User: What chemical problem does a binder face on the Replication initiator A N-terminal domain-containing protein from Erysipelotrichaceae?

The target is: MKNDSFYKLPKRLFLDARYKHLSISSKVLYALLLDRKALSIKNNWIDANGDYYLYFTNGEAKKILNCGNEKISKLFKELEAVNLILRKRQGLRKPNIIYVYRI

The starting nanobody is: EVQLVESGGGLVRAGGSLRLSCAASLRTSSYRIRAMGWFRQDPGKEREFVAAINWNSGNASYPDSVKGRFTISKDNARNAVYLQMNNLKPEDTAVYYCAVSRKYLLYAEDVDYWGQGTQVTVSS

In silico complex, binder last:
Amino acid sequence: MKNDSFYKLPKRLFLDARYKHLSISSKVLYALLLDRKALSIKNNWIDANGDYYLYFTNGEAKKILNCGNEKISKLFKELEAVNLILRKRQGLRKPNIIYVYRI
Amino acid sequence: EVQLVESGGGLVRAGGSLRLSCAASLRTSSYRIRAMGWFRQDPGKEREFVAAINWNSGNASYPDSVKGRFTISKDNARNAVYLQMNNLKPEDTAVYYCAVSRKYLLYAEDVDYWGQGTQVTVSS
Repeated sequence: MKNDSFYKLPKRLFLDARYKHLSISSKVLYALLLDRKALSIKNNWIDANGDYYLYFTNGEAKKILNCGNEKISKLFKELEAVNLILRKRQGLRKPNIIYVYRI
Repeated sequence: EVQLVESGGGLVRAGGSLRLSCAASLRTSSYRIRAMGWFRQDPGKEREFVAAINWNSGNASYPDSVKGRFTISKDNARNAVYLQMNNLKPEDTAVYYCAVSRKYLLYAEDVDYWGQGTQVTVSS
């Protein structure tokens, strides 16, 4: 078996007074979102302001983190509350997008 | 080049309020503000993050030490930010610096331009 890939946990999540009180699960969710940003760059998912956005569903988060829908929703809200992400609707019949701000 | 002009500092008793203002003067259209905010500094210490606003989303961030007491807001037309500081405590005494960055999360090492600083003093 090859060496496994990894998710990056930026040290600022643990050291910065803005983020160090986030739940461990929120910090892990942020790492998952950062990892997904590579796909956004590859696919050139970029808005008119030059900011990359990504797709990441609650279902995907639930599968990776092995927790229920209510907890996943809470984790996203924790990250929004500290301005690490912004979730945005694209209108009817379009999937929601997420901006992930680099810590 | 960007120049920042701060105002609103002063002396206030504990429990009082102050409102800081900072306006950015943009000399070139190529600079894109992504975050503006405030740091504060005691003599001999590193600058401490106080508040920032994401210029795209309008979302604010604060450390726990000021959350619930301080509110940052922006005025896009004036390229300005305001810091409403309520329930001030003696430990809030510091020089407050306006900061602007081309990155959406505001860290001292990523600040492109600083203001001159305005003194806030909170007496017992």

Reply: The site is largely loops, with acidic, basic and hydrophobic side chains close together, so a binder must cover greasy surface while accommodating both charges. All structures and outcomes here are computed, not measured, and real binding may differ. Numbering runs sequentially along each chain, without an antibody scheme.

User: Do N54Y, S57T and L106Y leave binding unchanged?

Reply: No, predicted binding drops sharply. In the baseline, CDR2's Asn54 grazes target Asn83 and Tyr101, its Ser57 rests on target Leu86, and CDR3's Leu106 backbone hydrogen-bonds to target Arg18. The candidate cannot be placed reliably, and no single edit can be blamed.

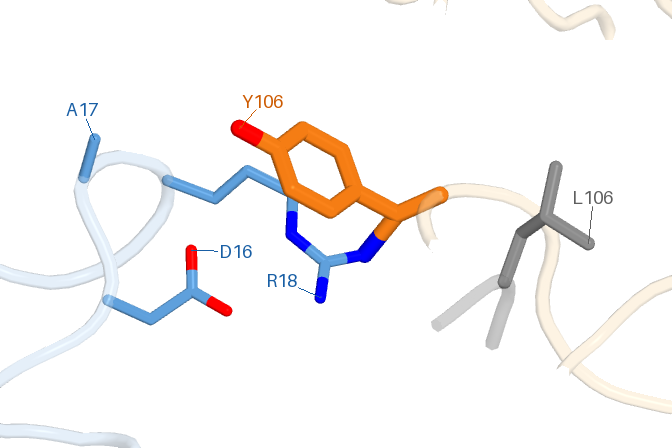
L106Y near target Asp16, Ala17 and Arg18, with the old side chain gray, the new orange and target residues blue. Dashes in these pictures mark polar contacts in a single prediction; a bond that most other predictions lack is treated as absent in the text.

User: Does Y107R hurt binding?

Reply: Yes, it is predicted to hurt. CDR3's Tyr107 lies against target Arg12, Arg18, Tyr19 and Ile103. The new pose is uncertain, but a positive charge beside two arginines is probably repelled.

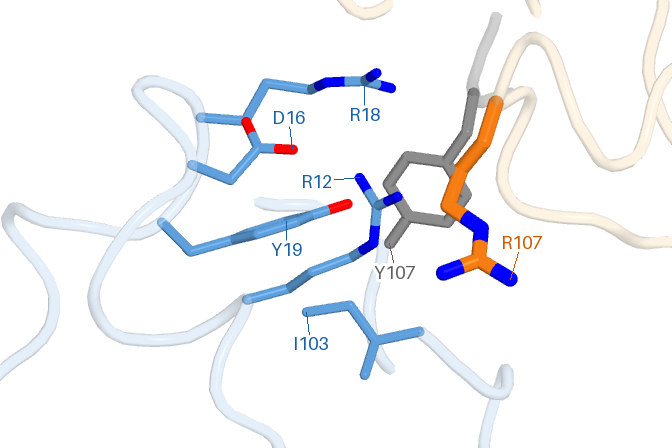
Y107R among target Arg12, Arg18, Tyr19 and Ile103.

User: Do R34D, K103H and D110E make the nanobody stick better?

Reply: No, modelled binding is far worse, with no dependable pose. Originally, CDR3's Lys103 sits near target Arg102, its Asp110 grazes target Arg12, and CDR1's Arg34 salt-bridges target Asp51. Turning that bridge into a pair of acids may contribute.

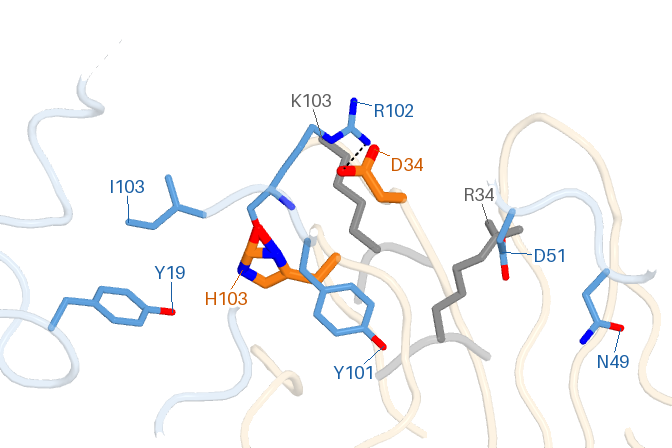
K103H and R34D with target Asp51 and Arg102.

User: Does Y104A make a better binder?

Reply: No, it is predicted to be about the same, so the baseline stays. CDR3's Tyr104 hydrogen-bonds to target Asp51 and presses against it and target Tyr101. Alanine keeps only the latter contact, and the binder loses packing on target Leu86 and from Leu105 to target Ile103. The contacts don't explain this tolerance.

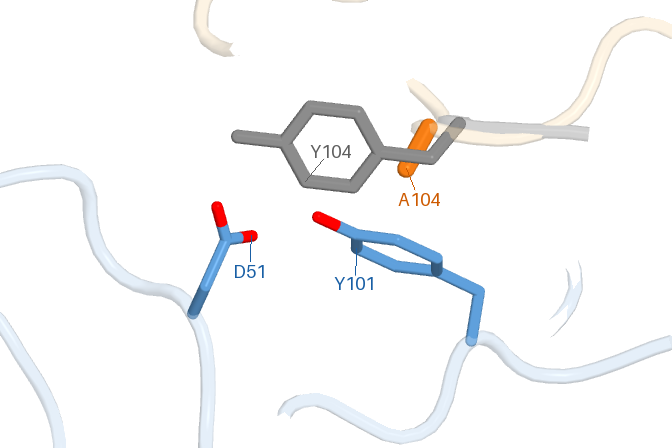
Y104A beside target Asp51 and Tyr101.

User: Is binding unchanged by N54T, Y104K and L106P?

Reply: No, expected binding falls steeply, and the pose is unresolved. Lysine removes the ring against target Tyr101, and proline could distort the backbone that bonds to target Arg18, but the three effects are inseparable.

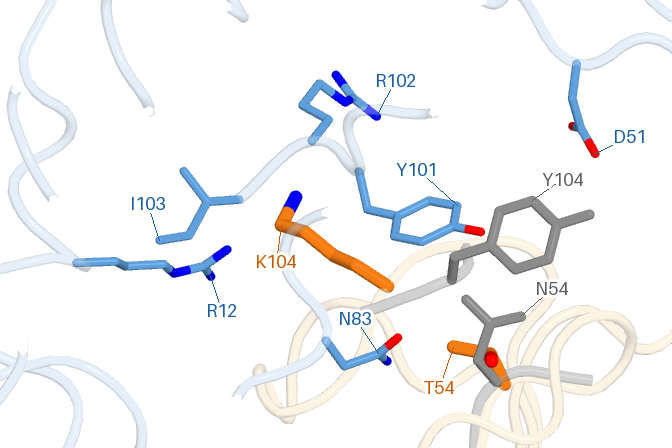
Y104K and N54T laid onto the baseline pose, near target Asp51, Asn83 and Tyr101.

User: Does L105R harm binding?

Reply: Yes, severely, in the prediction. CDR3's Leu105 nestles against target Tyr101 and Ile103. Arginine yields no trustworthy pose, plausibly because burying charge on this hydrophobic patch is costly.

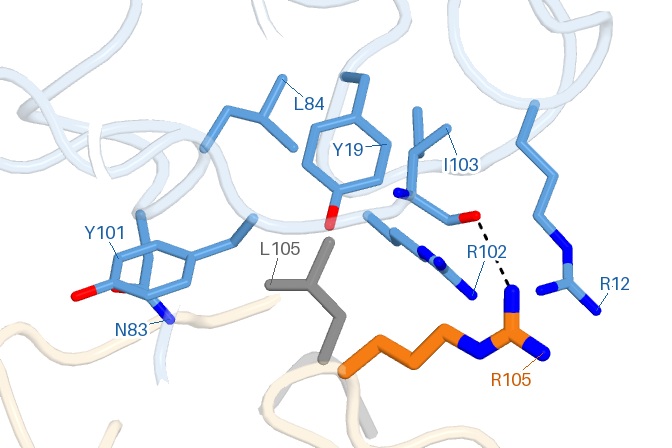
L105R near target Tyr101, Arg102 and Ile103.

User: Do A60R, S61G and L106M tighten binding?

Reply: No, predicted binding is much weaker. CDR2's Ala60 and Ser61 only brush the target around Asn83, while binder Leu106 bonds through its backbone. With no credible new pose, the cause stays unclear.

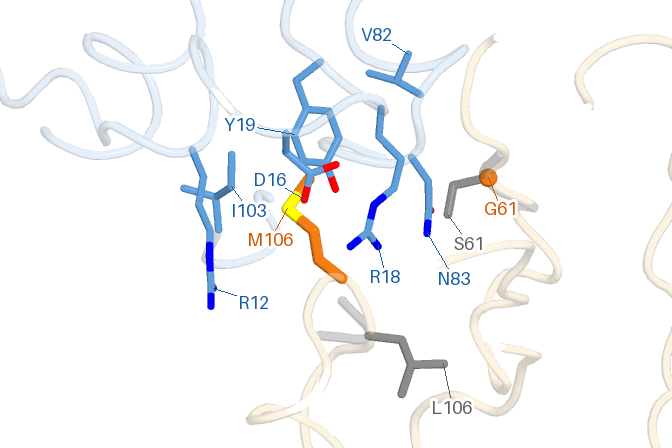
L106M and S61G laid onto the baseline pose, near target Arg18, Val82 and Asn83.

User: Does S61W improve the binder?

Reply: No, it makes a far worse one in the model, with uncertain placement. Binder Ser61 lightly touches target Arg18, Val82 and Asn83, where tryptophan may lack room.

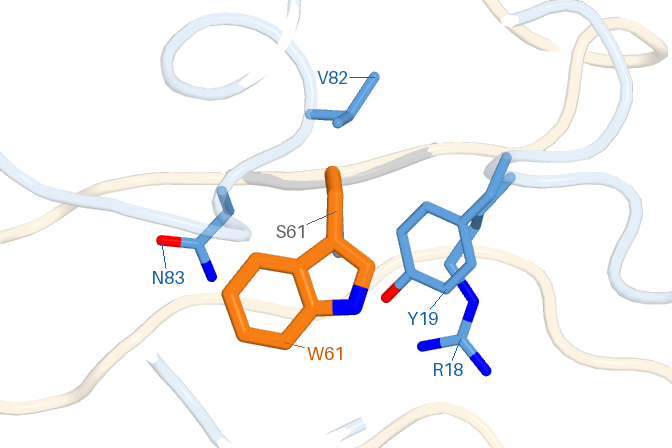
S61W laid onto the baseline pose, beside target Arg18, Val82 and Asn83.

User: Do S57A, Y104F and Y107N leave binding as it is?

Reply: No, computed binding goes down. Alanine scarcely reaches target Leu86, and phenylalanine keeps its packing but loses the hydrogen bond to target Asp51. Asparagine touches target Arg12 and bonds to Arg18, but gives up target Tyr19 and Ile103. Any of these losses could matter.

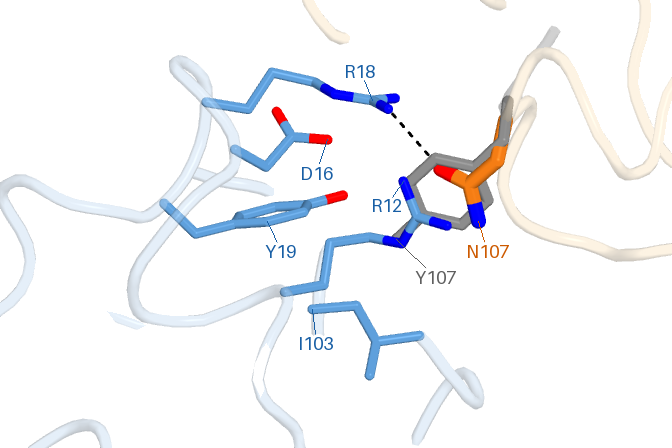
Y107N among target Arg12, Arg18, Tyr19 and Ile103.

User: Do N59R, K103I and D110S hurt binding?

Reply: Yes, the predicted loss is large, and no clear pose emerges. CDR2's Asn59 originally leans on target Asn83. Removing binder Lys103's charge near target Arg102 sounds helpful, yet doesn't rescue this combination.

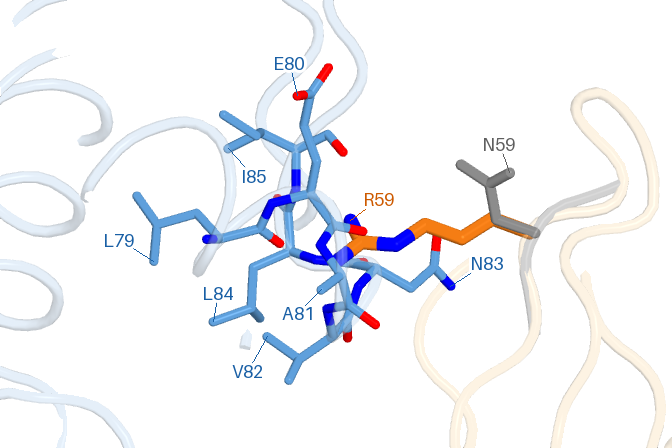
N59R laid onto the baseline pose, near target Ala81, Val82 and Asn83.

User: Does N56I make the nanobody stick better?

Reply: Yes, predicted binding improves, and this becomes the baseline. CDR2's Asn56 skims target Asn49, Asp51 and Tyr101, whereas isoleucine makes no lasting contact. Binder Leu105 gains packing against target Asn83, so the benefit may be indirect.

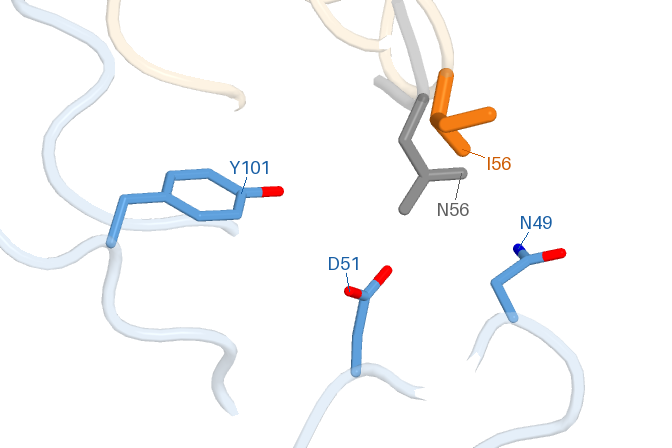
N56I near target Asn49, Asp51 and Tyr101.

User: Do N54H, Y104H and Y107E make a better binder?

Reply: No, a far worse one is predicted. Binder His104 keeps tyrosine's contacts, while His54 trades a hydrogen bond to target Tyr101 for packing. Glutamate salt-bridges target Arg12 and Arg18, but loses the ring's packing and approaches the target's acidic Asp16. Charge pairing apparently cannot offset the combined costs.

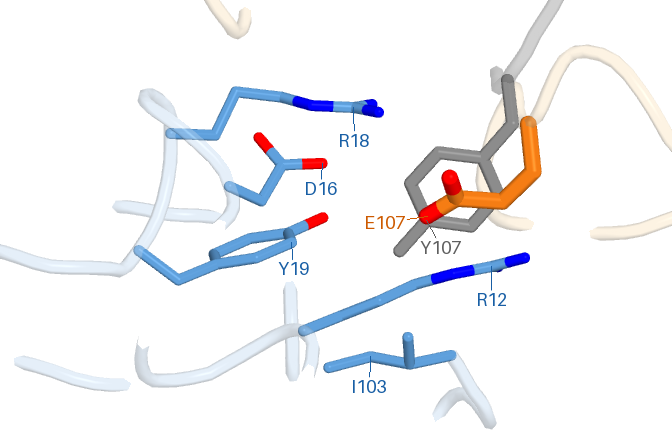
Y107E among target Arg12, Asp16 and Arg18.

User: Do N59Y, L105I and Y107F leave binding unchanged?

Reply: No, modelled binding goes up, and all three enter the baseline. Binder Tyr59 spreads over target Ala81, Val82 and Asn83, bonding to Ala81's backbone. Isoleucine retains target Tyr101 and Ile103 but releases Asn83. Phenylalanine keeps the ring's packing without the hydrogen bond to target Tyr19. Elsewhere, binder Asp110 gains a salt bridge to target Arg12, while other hydrogen bonds lapse. No edit can be credited alone.

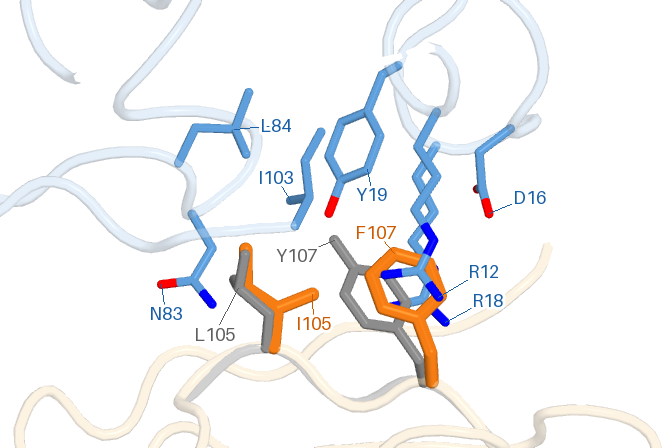
Y107F and L105I with target Arg12, Arg18, Tyr19 and Ile103.

User: Does R34N hurt binding?

Reply: Yes, it lowers predicted binding. Binder Arg34 salt-bridges target Asp51 and bonds to target Asn49's backbone, and the shorter, neutral asparagine does neither. Binder Arg32 takes over both contacts, apparently without fully compensating.

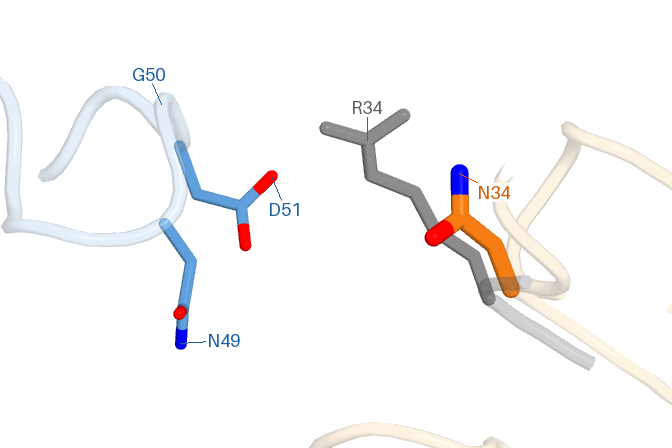
R34N beside target Asn49, Gly50 and Asp51.

User: Does Y59T strengthen binding?

Reply: Yes, it is expected to, and it joins the baseline. Threonine keeps only the contact with target Asn83. However, binder Asn54 regains its hydrogen bond to target Tyr101, and binder Tyr104's backbone gains one to target Asn83. The smaller residue may let the loops settle better, despite losses including binder Asp110's salt bridge and Phe107's packing against target Tyr19.

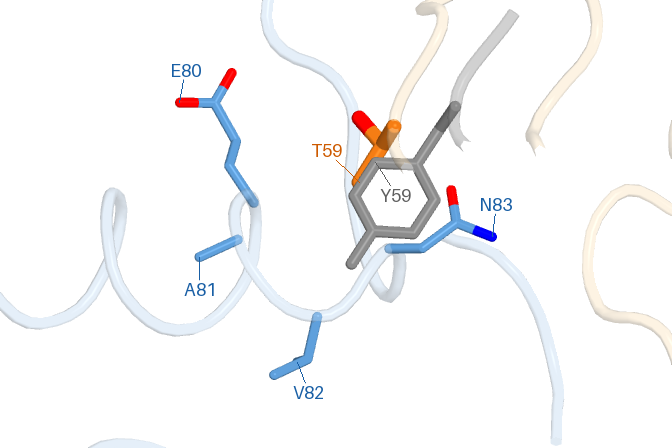
Y59T beside target Ala81, Val82 and Asn83.

User: Do T59N, I105P and E109T improve the binder?

Reply: No, it is far worse in the prediction, with no settled pose. CDR3 loses the Glu109 charge that pairs with target Arg12, and proline may bend the loop at target Tyr101. Either could contribute.

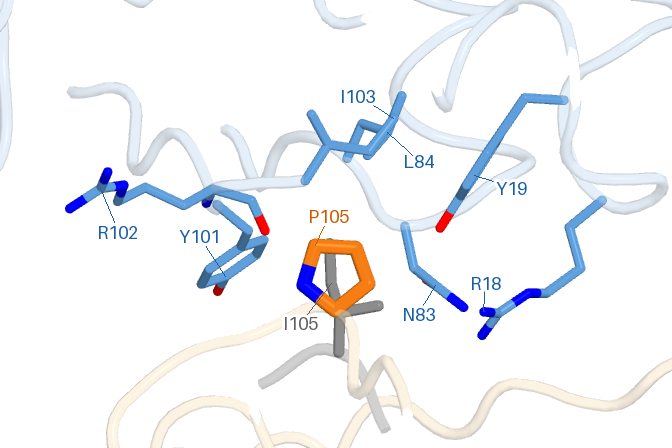
I105P near target Asn83, Tyr101 and Ile103.

User: Is binding unchanged by Y104H, I105L and F107Y?

Reply: No, computed binding falls greatly, and placement is unreliable. Two edits restore starting residues, which casts suspicion on histidine beside target Asp51 and Tyr101, but this candidate doesn't isolate it.

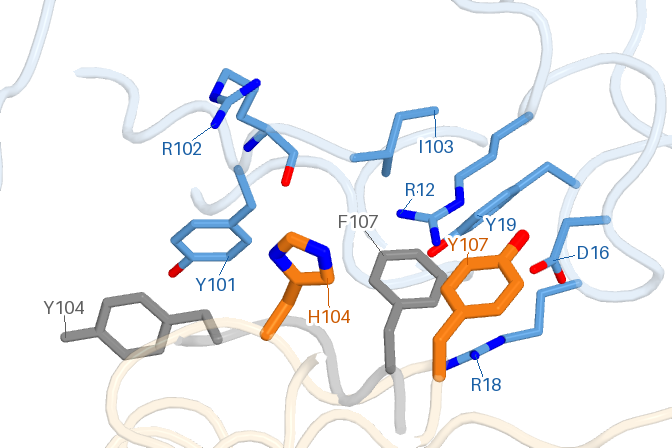
F107Y and Y104H laid onto the baseline pose, near target Arg12, Arg18 and Tyr101.

User: Does I105V hurt binding?

Reply: No, predicted binding is essentially unchanged, and the baseline keeps isoleucine. Valine still meets target Tyr101 and adds target Ile103, suggesting that a smaller branched hydrophobe suffices.

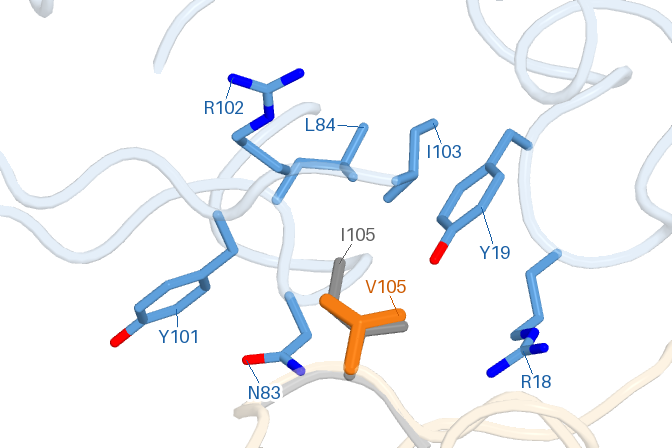
I105V beside target Tyr101 and Ile103.

User: Does Y104L make the nanobody stick better?

Reply: No, modelled binding is far worse. Leucine still touches target Tyr101 but loses the bonds to target Asp51 and Asn83. CDR2's contacts also shift: Asn54 loses its hydrogen bonds, while Ala60 and Ser61 bond to target Asn83. Since alanine is tolerated in the starting design, leucine's shape or the changed baseline may matter more than the missing hydroxyl.

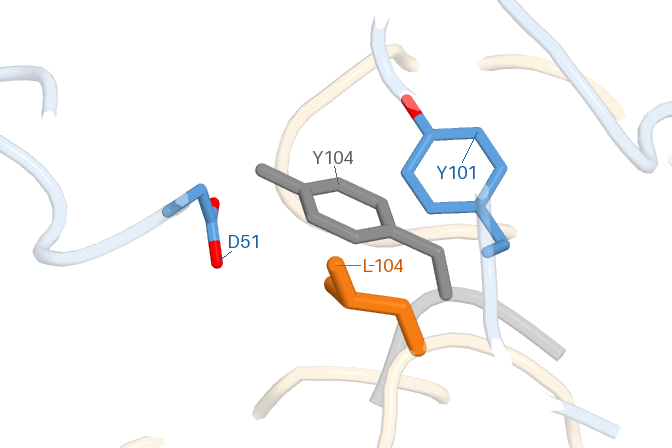
Y104L beside target Asp51 and Tyr101.

User: Which design comes out best?

Reply: The one carrying N56I, N59T, L105I and Y107F, which has a confidently modelled interface and is predicted to bind far better than the start.

Its sequence is: EVQLVESGGGLVRAGGSLRLSCAASLRTSSYRIRAMGWFRQDPGKEREFVAAINWISGTASYPDSVKGRFTISKDNARNAVYLQMNNLKPEDTAVYYCAVSRKYILFAEDVDYWGQGTQVTVSS

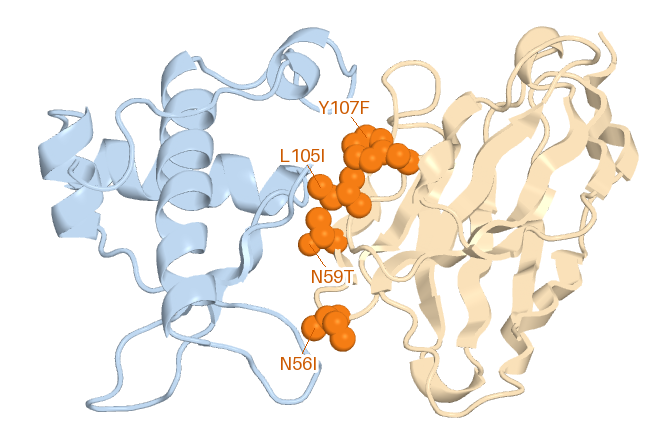
The final complex, with the target pale blue, the binder pale orange and side chains differing from the start as orange spheres.

User: What does this target want from a binder?

Reply: The predictions favor a hydrophobic CDR3 center flanked by salt bridges. That means a branched aliphatic residue at binder position 105 against target Tyr101, and an aromatic ring at 107 against target Arg12, Arg18 and Ile103. Binder Arg34 pairs with target Asp51, and binder Glu109 with target Arg12, though only the first is tested alone. Tyrosine is the safest choice at binder position 104, and Leu106's backbone holds target Arg18.

In CDR2, they favor isoleucine at 56 and threonine over tyrosine at 59, although both choices touch the target less. They disfavor arginine at 105 or 107, tryptophan at 61 and leucine at 104. Proline in CDR3 also looks risky, though it appears only alongside other edits.